The target is a LysM peptidoglycan-binding domain-containing protein from Desulfarculus.

Target sequence, which may be one domain of the protein: MPTTYTVEKCDDLWSISAKPQIYNDPWLWCLLYNANKDKIKNPNKLKVGTVLTVPRGVSDADKADARKCSMKFPKYMPPKGAKRYCPPK

Starting nanobody, numbered sequentially rather than by an antibody scheme: QVQLQESGGGLVQAGGSLRLSCAASGSIGEIILMGWYRQAPGKQRELVAHSLNNGETLYADSVKGRFTISRDNAKNTVYLQMNSLKPEDTAVYYCNAFIYDKRTGYYDYWGQGTQVTVSS

Predicted starting complex, target first:
Amino acid sequence: MPTTYTVEKCDDLWSISAKPQIYNDPWLWCLLYNANKDKIKNPNKLKVGTVLTVPRGVSDADKADARKCSMKFPKYMPPKGAKRYCPPK
Amino acid sequence: QVQLQESGGGLVQAGGSLRLSCAASGSIGEIILMGWYRQAPGKQRELVAHSLNNGETLYADSVKGRFTISRDNAKNTVYLQMNSLKPEDTAVYYCNAFIYDKRTGYYDYWGQGTQVTVSS
Repeated sequence: MPTTYTVEKCDDLWSISAKPQIYNDPWLWCLLYNANKDKIKNPNKLKVGTVLTVPRGVSDADKADARKCSMKFPKYMPPKGAKRYCPPK
Repeated sequence: QVQLQESGGGLVQAGGSLRLSCAASGSIGEIILMGWYRQAPGKQRELVAHSLNNGETLYADSVKGRFTISRDNAKNTVYLQMNSLKPEDTAVYYCNAFIYDKRTGYYDYWGQGTQVTVSS
């Protein structure tokens, strides 16, 4: 289970958290946000190449708190009917 | 391609019940979660409930204890049982599926929406 993740093109915290090797649960994205606040200025816009710490050993209580945290930021919820936009570089 | 087909909306008196259904069809990859959002006039779209592939469920605080999400994996269908309905529950309810496909990555699919109207 990796302890770091390097941000790729078109990533957001929601999709990173959804990856099986990360958390397999998009609602746990606050775990990534809280552990990487020093590297993330805008949670809506991740810089490609940023190395994120991936917290491991997370208790069920900590997961529940992370989901409550994640629900406070609905802008990380899936966009309404729109194709996820990822412009070429 | 994935299509989401919603049903079960309508008009109901306060205190009543409705059951929404949403079936996913097409070239379905791995469904990470399915569930429901709603949007009332002049308000932002908000989460109602999600059923995750890992068996967990998530509810907005405003619907806990009144709404129940369930899933039929064999039919790729999610249901929302809405009990003790209030006028505040009046909204367009949108089915949502978050799906991983190897070729395109993670992608959100949305239904067309179904109107739920709760009269006093």

All structures and changes in binding described here were predicted by a computational model, and none was observed in an experiment.

The first variant made two substitutions in the binder's CDR2, Leu52 to Gly and Asn54 to Asp. Leu52 had rested against the target's Asp25, which Asn54 only grazed. The result was a large predicted loss, and the model could not place the binder reliably. Glycine removes a packing side chain and aspartate brings negative charge near an acidic residue, so either could have been responsible. The starting design remained the parent.

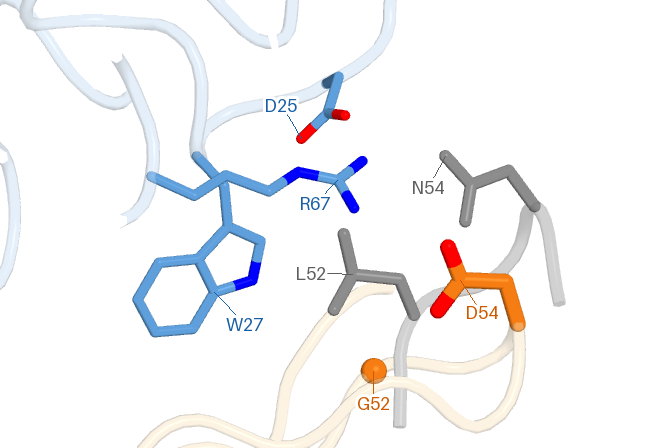
Leu52 to Gly and Asn54 to Asp near the target's Asp25, Trp27 and Arg67, with old side chains in gray, new ones in orange and target residues in blue. The close-ups each come from a single predicted structure, whose polar contacts are dashed; some don't hold up in repeat predictions, and the text doesn't count them.

In CDR1, Ile32 lay against Pro26, in a loop of the target, and the next variant changed Ile32 to Val. It scored about level with the parent and was not kept. Valine still reached Pro26, although the binder's Tyr107 lost its packing against the target's Lys83. The proline contact apparently did not need isoleucine's extra carbon.

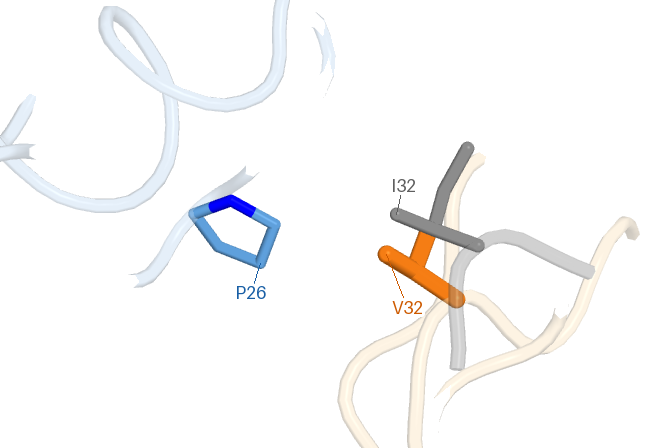
Ile32 to Val beside the target's Pro26.

Phe98 to Trp altered a CDR3 residue that nestled against the target's Pro26 and the helical residues Trp14, Ser15 and Ala18. This variant scored far below the parent, with no dependable pose. There were thus no new contacts to interpret, but a plausible reading is that the site fitted a phenyl ring closely and could not accommodate the larger indole.

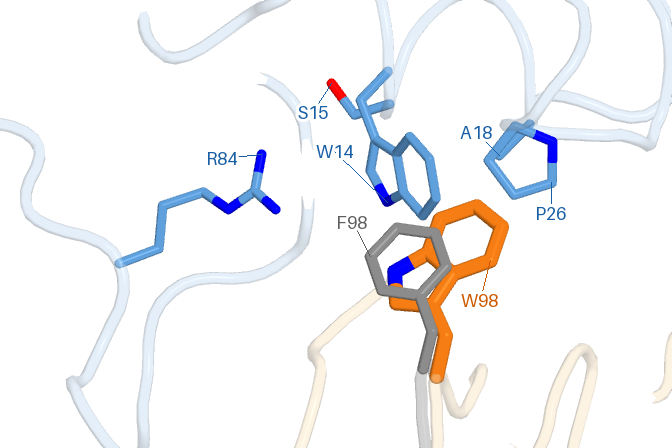
Phe98 to Trp, superimposed on the parent's pose, with the target's Trp14, Ser15, Ala18, Pro26 and Arg84.

Leu33 to Ser in CDR1 was then paired with Asn54 to Thr in CDR2. Leu33 had leaned on the target's Trp14, and Asn54 had been at the edge of its Asp25. Together they were predicted to improve binding, and this variant became the parent. Ser33 formed a hydrogen bond to the target's Trp27, while the binder's His50 lost its own, and Thr54 made no consistent contact.

The pose also shifted. In the binder's framework, Arg45 gained a hydrogen bond to the backbone of the target's Lys75, and Tyr94 came against its Met77. In CDR3, Asp108 met that same lysine, while Tyr107 lost its packing on the target's Lys83. A smaller residue at 33 may have let the binder settle differently, though neither substitution was tested alone.

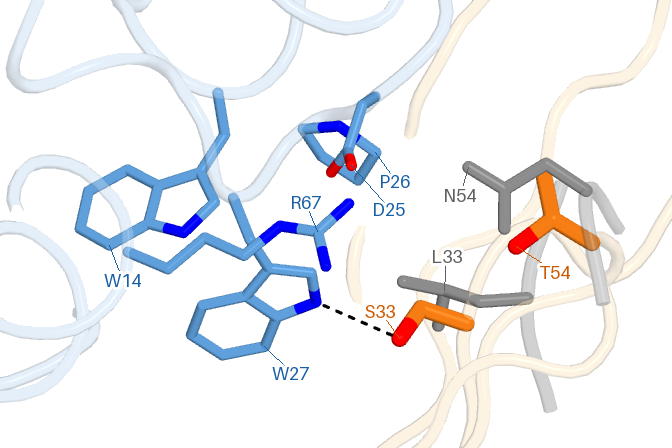
Leu33 to Ser and Asn54 to Thr with the target's Trp14, Asp25, Pro26, Trp27 and Arg67.

The next substitution was Glu56 to Gln in CDR2. The glutamate had formed a salt bridge with the target's Arg67 but also sat near the like charge of its Asp25. The variant scored above the parent and replaced it. Gln56 touched both target residues only lightly. Since glutamine has nearly the shape of glutamate without the charge, the repulsion from Asp25 had probably cost more than the salt bridge was worth.

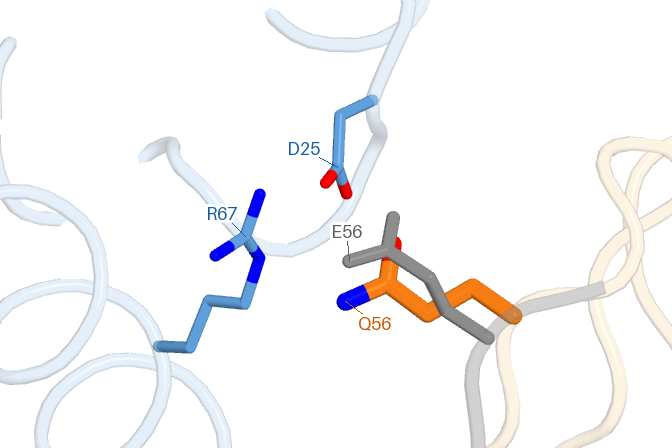
Glu56 to Gln near the target's Asp25 and Arg67.

Ser33 to Thr was combined with Asn96 to Ile in CDR3. In the current parent, Ser33 only brushed the target's Trp27, and Asn96 its Lys75. By the model, this variant was much less likely to bind, and it was dropped. Thr33 skimmed the target's Pro26 and Trp27, while Ile96 had no stable partner. The framework lost contacts too: Tyr37 left the target's Trp27 and Lys75, and Arg45 lost its backbone hydrogen bond. Both new side chains branch close to the main chain, and either might have disturbed how the binder sat.

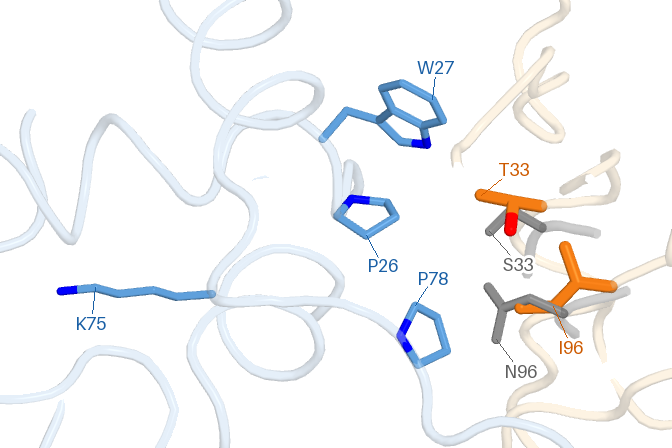
Ser33 to Thr and Asn96 to Ile with the target's Pro26, Trp27, Lys75 and Pro78.

Leu52, which now lay against the target's Trp27, was changed on its own in Leu52 to Phe. The substitution was predicted to impair binding severely, and no trustworthy pose emerged. An aromatic ring can look like a natural partner for tryptophan, but this position seemed to depend on leucine's particular size and shape.

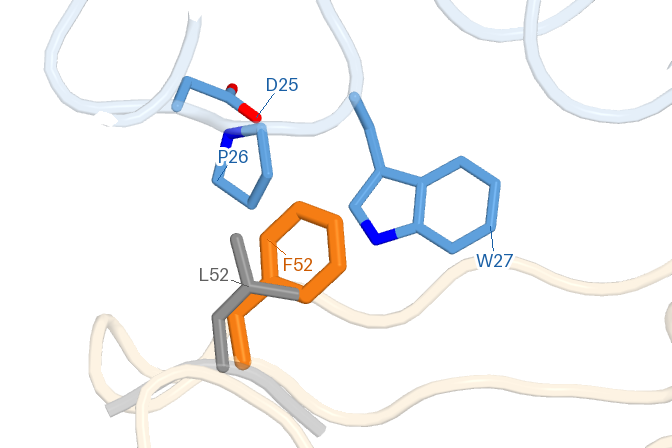
Leu52 to Phe near the target's Asp25, Pro26 and Trp27.

Ile32 to Thr and Phe98 to Tyr each put a hydroxyl on a side chain that touched the target's Pro26, with Phe98 also covering its Trp14, Ser15 and Ala18. A large predicted loss followed. Thr32 made only glancing contacts with the target's Ala18 and Asn24 through Pro26, and Tyr98 kept Trp14 and Pro26 but lost Ser15 and Ala18. The binder's Ser33 and Tyr106 gained contacts, yet its Arg45 and Trp110 lost their hydrogen bonds to the target's backbone. Burying a hydroxyl without a partner is costly, which could apply at either position.

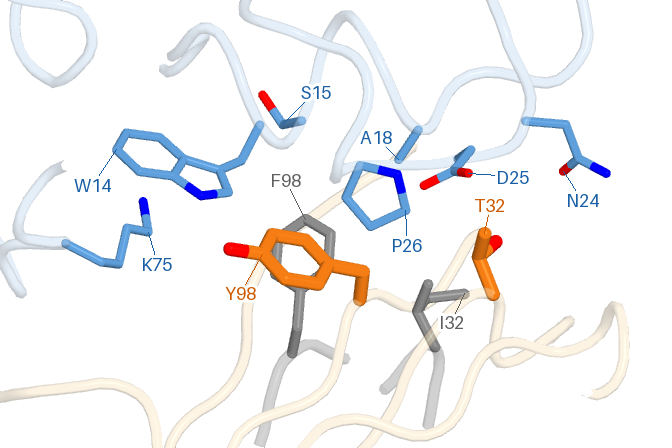
Ile32 to Thr and Phe98 to Tyr with the target's Trp14, Ser15, Ala18, Asn24, Asp25, Pro26 and Lys75.

Phe98 to Tyr appeared again, this time with Tyr106 to Trp. Both original CDR3 rings had rested on the target's Ser15 and Ala18. The variant scored well below the parent. Tyr98 again held only the target's Trp14 and Pro26, and Trp106 scarcely reached its Ser15, so this stretch of helix was left largely uncovered. The recurring pattern cast suspicion on tyrosine at 98, although that substitution was never isolated.

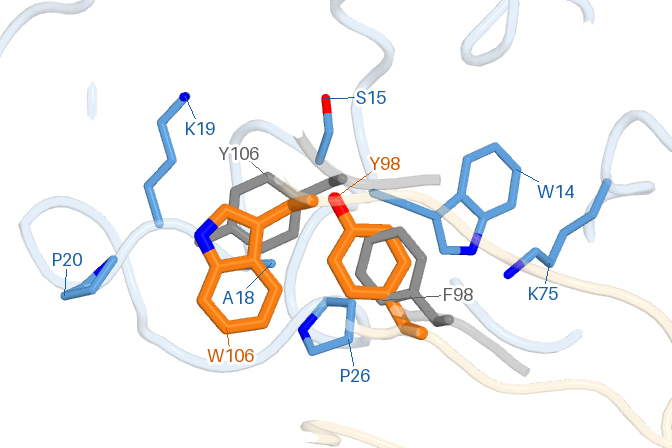
Phe98 to Tyr and Tyr106 to Trp with the target's Trp14, Ser15, Ala18, Lys19, Pro20, Pro26 and Lys75.

Asn96 to Asp placed a negative charge where the binder had lightly touched the target's Lys75. It was predicted to impair binding, and the parent stayed. Asp96 did form a salt bridge with Lys75, and the binder's Asp108 was no longer close to the like charge of the target's Asp12. Both changes look favorable, so the contacts did not explain the result. One possibility is that stripping water from the new carboxylate cost more than the salt bridge returned.

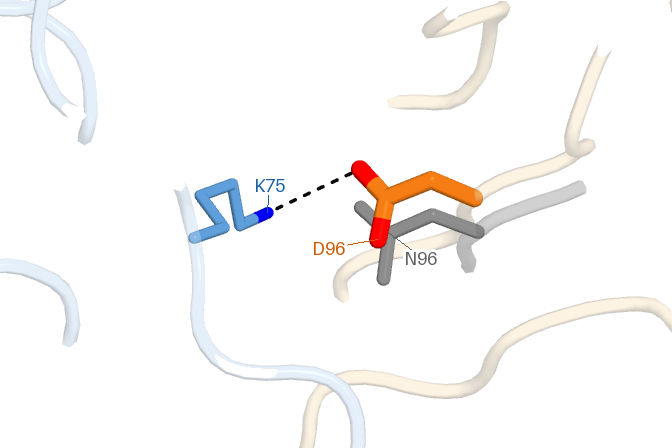
Asn96 to Asp beside the target's Lys75.

Another CDR3 variant joined Asn96 to Gln with Tyr107 to Leu. Asn96 had its slight contact with the target's Lys75, and Tyr107 lay along its Arg84. Predicted binding was essentially unchanged, and the pair was not carried forward. Each new residue kept its predecessor's contact, though the binder's Tyr37 came off the target's Trp27. Unless the effects cancelled, a longer neutral amide was acceptable at 96, and packing at 107 did not require a ring.

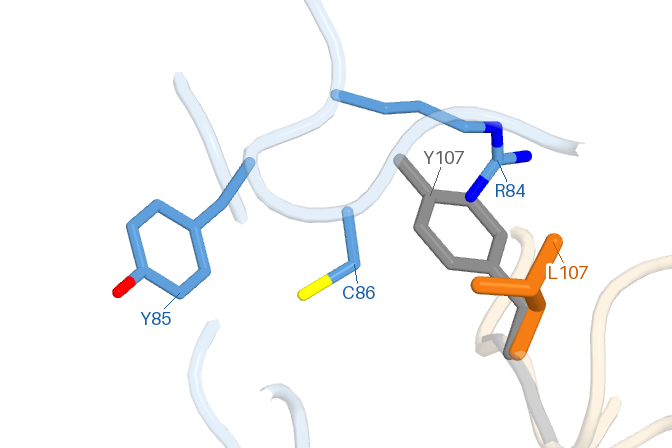
Tyr107 to Leu, one of this variant's two substitutions, with the target's Arg84, Tyr85 and Cys86.

Leu52 to Ile came with Phe98 to Ala. Leu52 had touched the target's Trp27, and Phe98 its Trp14, Ser15, Ala18 and Pro26. The model made this variant far less likely to bind. Ile52 packed against the target's Asp25 and Trp27, but Ala98 gave up all of the ring's contacts and merely grazed Lys75. The binder's Leu58, Asn96 and Tyr106 found new contacts, evidently without compensating. The space left by the phenyl ring was a likely cause, though the altered branching at 52 may have contributed.

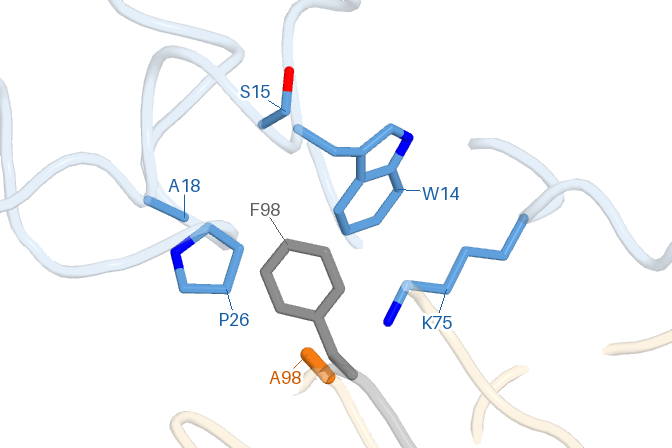
Phe98 to Ala, one of this variant's two substitutions, with the target's Trp14, Ser15, Ala18, Pro26 and Lys75.

Gln56 to Arg changed the CDR2 residue that was in faint contact with the target's Asp25 and Arg67. This brought a predicted gain, and the variant became the parent. Arg56 formed a salt bridge with Asp25 and packed against Arg67 despite their shared charge, as the flat ends of arginines often can. The binder's Ser33 now packed on the target's Trp27 and its Leu52 on Pro26, while its Tyr37 and Leu47 left Trp27. The progression from negative through neutral to positive suggested that position 56 responded mainly to Asp25.

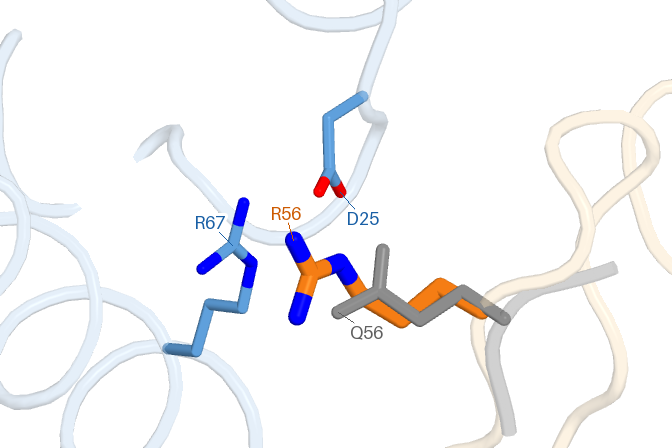
Gln56 to Arg near the target's Asp25 and Arg67.

Tyr106 to Gln removed the CDR3 ring that lay across the target's Ser15, Ala18 and Lys19. The variant scored far below the parent. Gln106 instead touched the target's Cys86 and hydrogen-bonded to its backbone. The neighboring contacts rearranged, with the binder's Ile32 and Leu52 both leaving the target's Pro26 and its Ser33 no longer packing on Trp27. Tyrosine's fit against the helix probably helped hold the loops in register, which a hydrogen bond elsewhere could not replace.

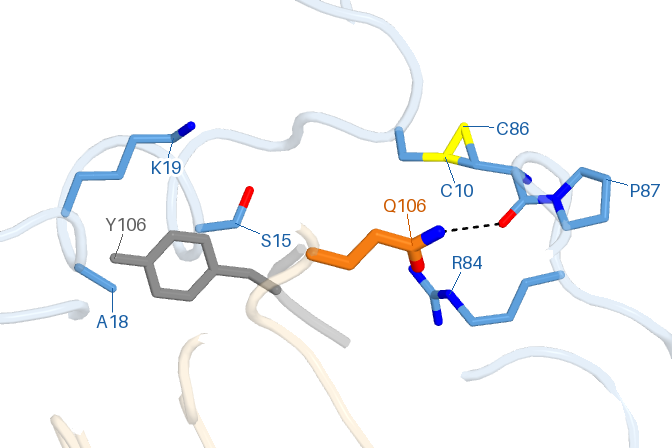
Tyr106 to Gln with the target's Cys10, Ser15, Ala18, Lys19, Arg84, Cys86 and Pro87.

Leu52 to Asn was tried together with Arg56 to Lys. Leu52 had covered the target's Pro26 and Trp27, while Arg56 paired with its Asp25 and lay against its Arg67. The predicted loss was large. Asn52 only brushed Asp25, and Lys56 stayed beside Arg67 without forming the salt bridge. The binder's Ser33 and Gln44 also lost their packing on the target's Trp27 and Pro74, respectively. Either the missing nonpolar contact or the uncompensated positive charge could account for this, so lysine itself could not be judged.

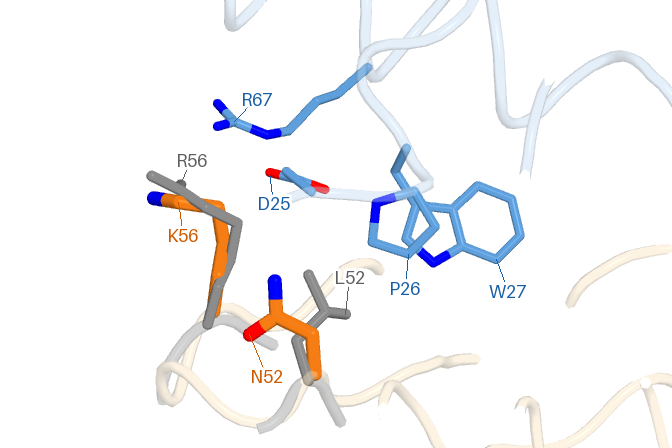
Leu52 to Asn and Arg56 to Lys with the target's Asp25, Pro26, Trp27 and Arg67.

Leu58 to Ile moved the branch point of a CDR2 side chain that touched both the target's Trp27 and its helical Met71. This variant scored below the parent and was set aside. Ile58 kept Met71 but lost Trp27, and the binder's Leu52 slipped off the target's Pro26. The two amino acids are isomers, so leucine's shape probably allowed it to span both partners.

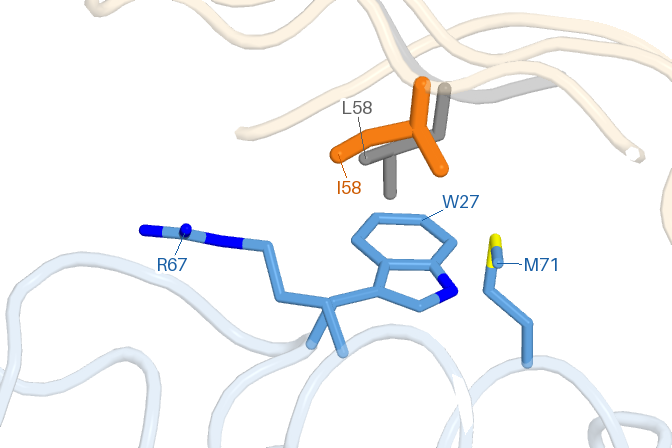
Leu58 to Ile with the target's Trp27, Arg67 and Met71.

The best design overall was the one produced by Gln56 to Arg. Relative to the start, it carried Leu33 to Ser, Asn54 to Thr and Glu56 to Arg. It scored far above the starting nanobody, and its interface was predicted with confidence.

Final nanobody: QVQLQESGGGLVQAGGSLRLSCAASGSIGEIISMGWYRQAPGKQRELVAHSLNTGRTLYADSVKGRFTISRDNAKNTVYLQMNSLKPEDTAVYYCNAFIYDKRTGYYDYWGQGTQVTVSS

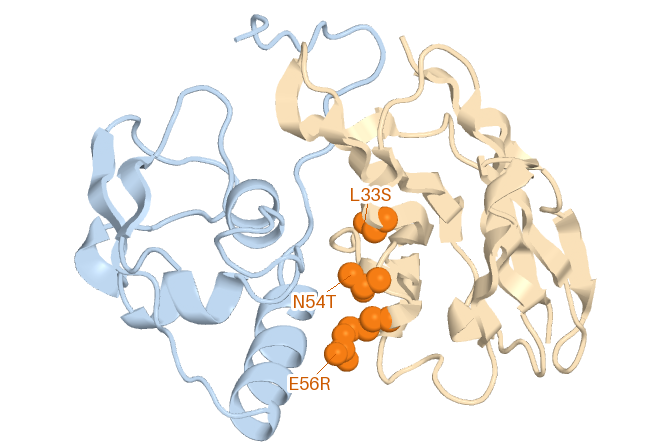
The whole final complex, with the target in pale blue, the binder in pale orange and the side chains that differ from the start as orange spheres.

For this target, the predictions favor closely fitted nonpolar and aromatic side chains over the helix bearing Trp14, Ser15 and Ala18 and the loop bearing Pro26 and Trp27. On the binder, that means phenylalanine at 98, tyrosine at 106 and leucine at 52 and 58, with isoleucine or valine at 32. They favor arginine at 56 to pair with the target's Asp25, and a neutral amide at 96. Serine at 33 and threonine at 54 were favored as a pair, in a pose where the binder's Arg45, Tyr94, Asp108 and Trp110 held the target's loop from Lys75 to Met77. The binder's position 107 appeared more tolerant.

The predictions argue against an acidic residue at binder position 56 or 96, even where it can form a salt bridge, and against larger rings at 52 or 98. They also discourage trading the packing residues for small or polar ones. At 58, even a change of branching was enough to lower predicted binding.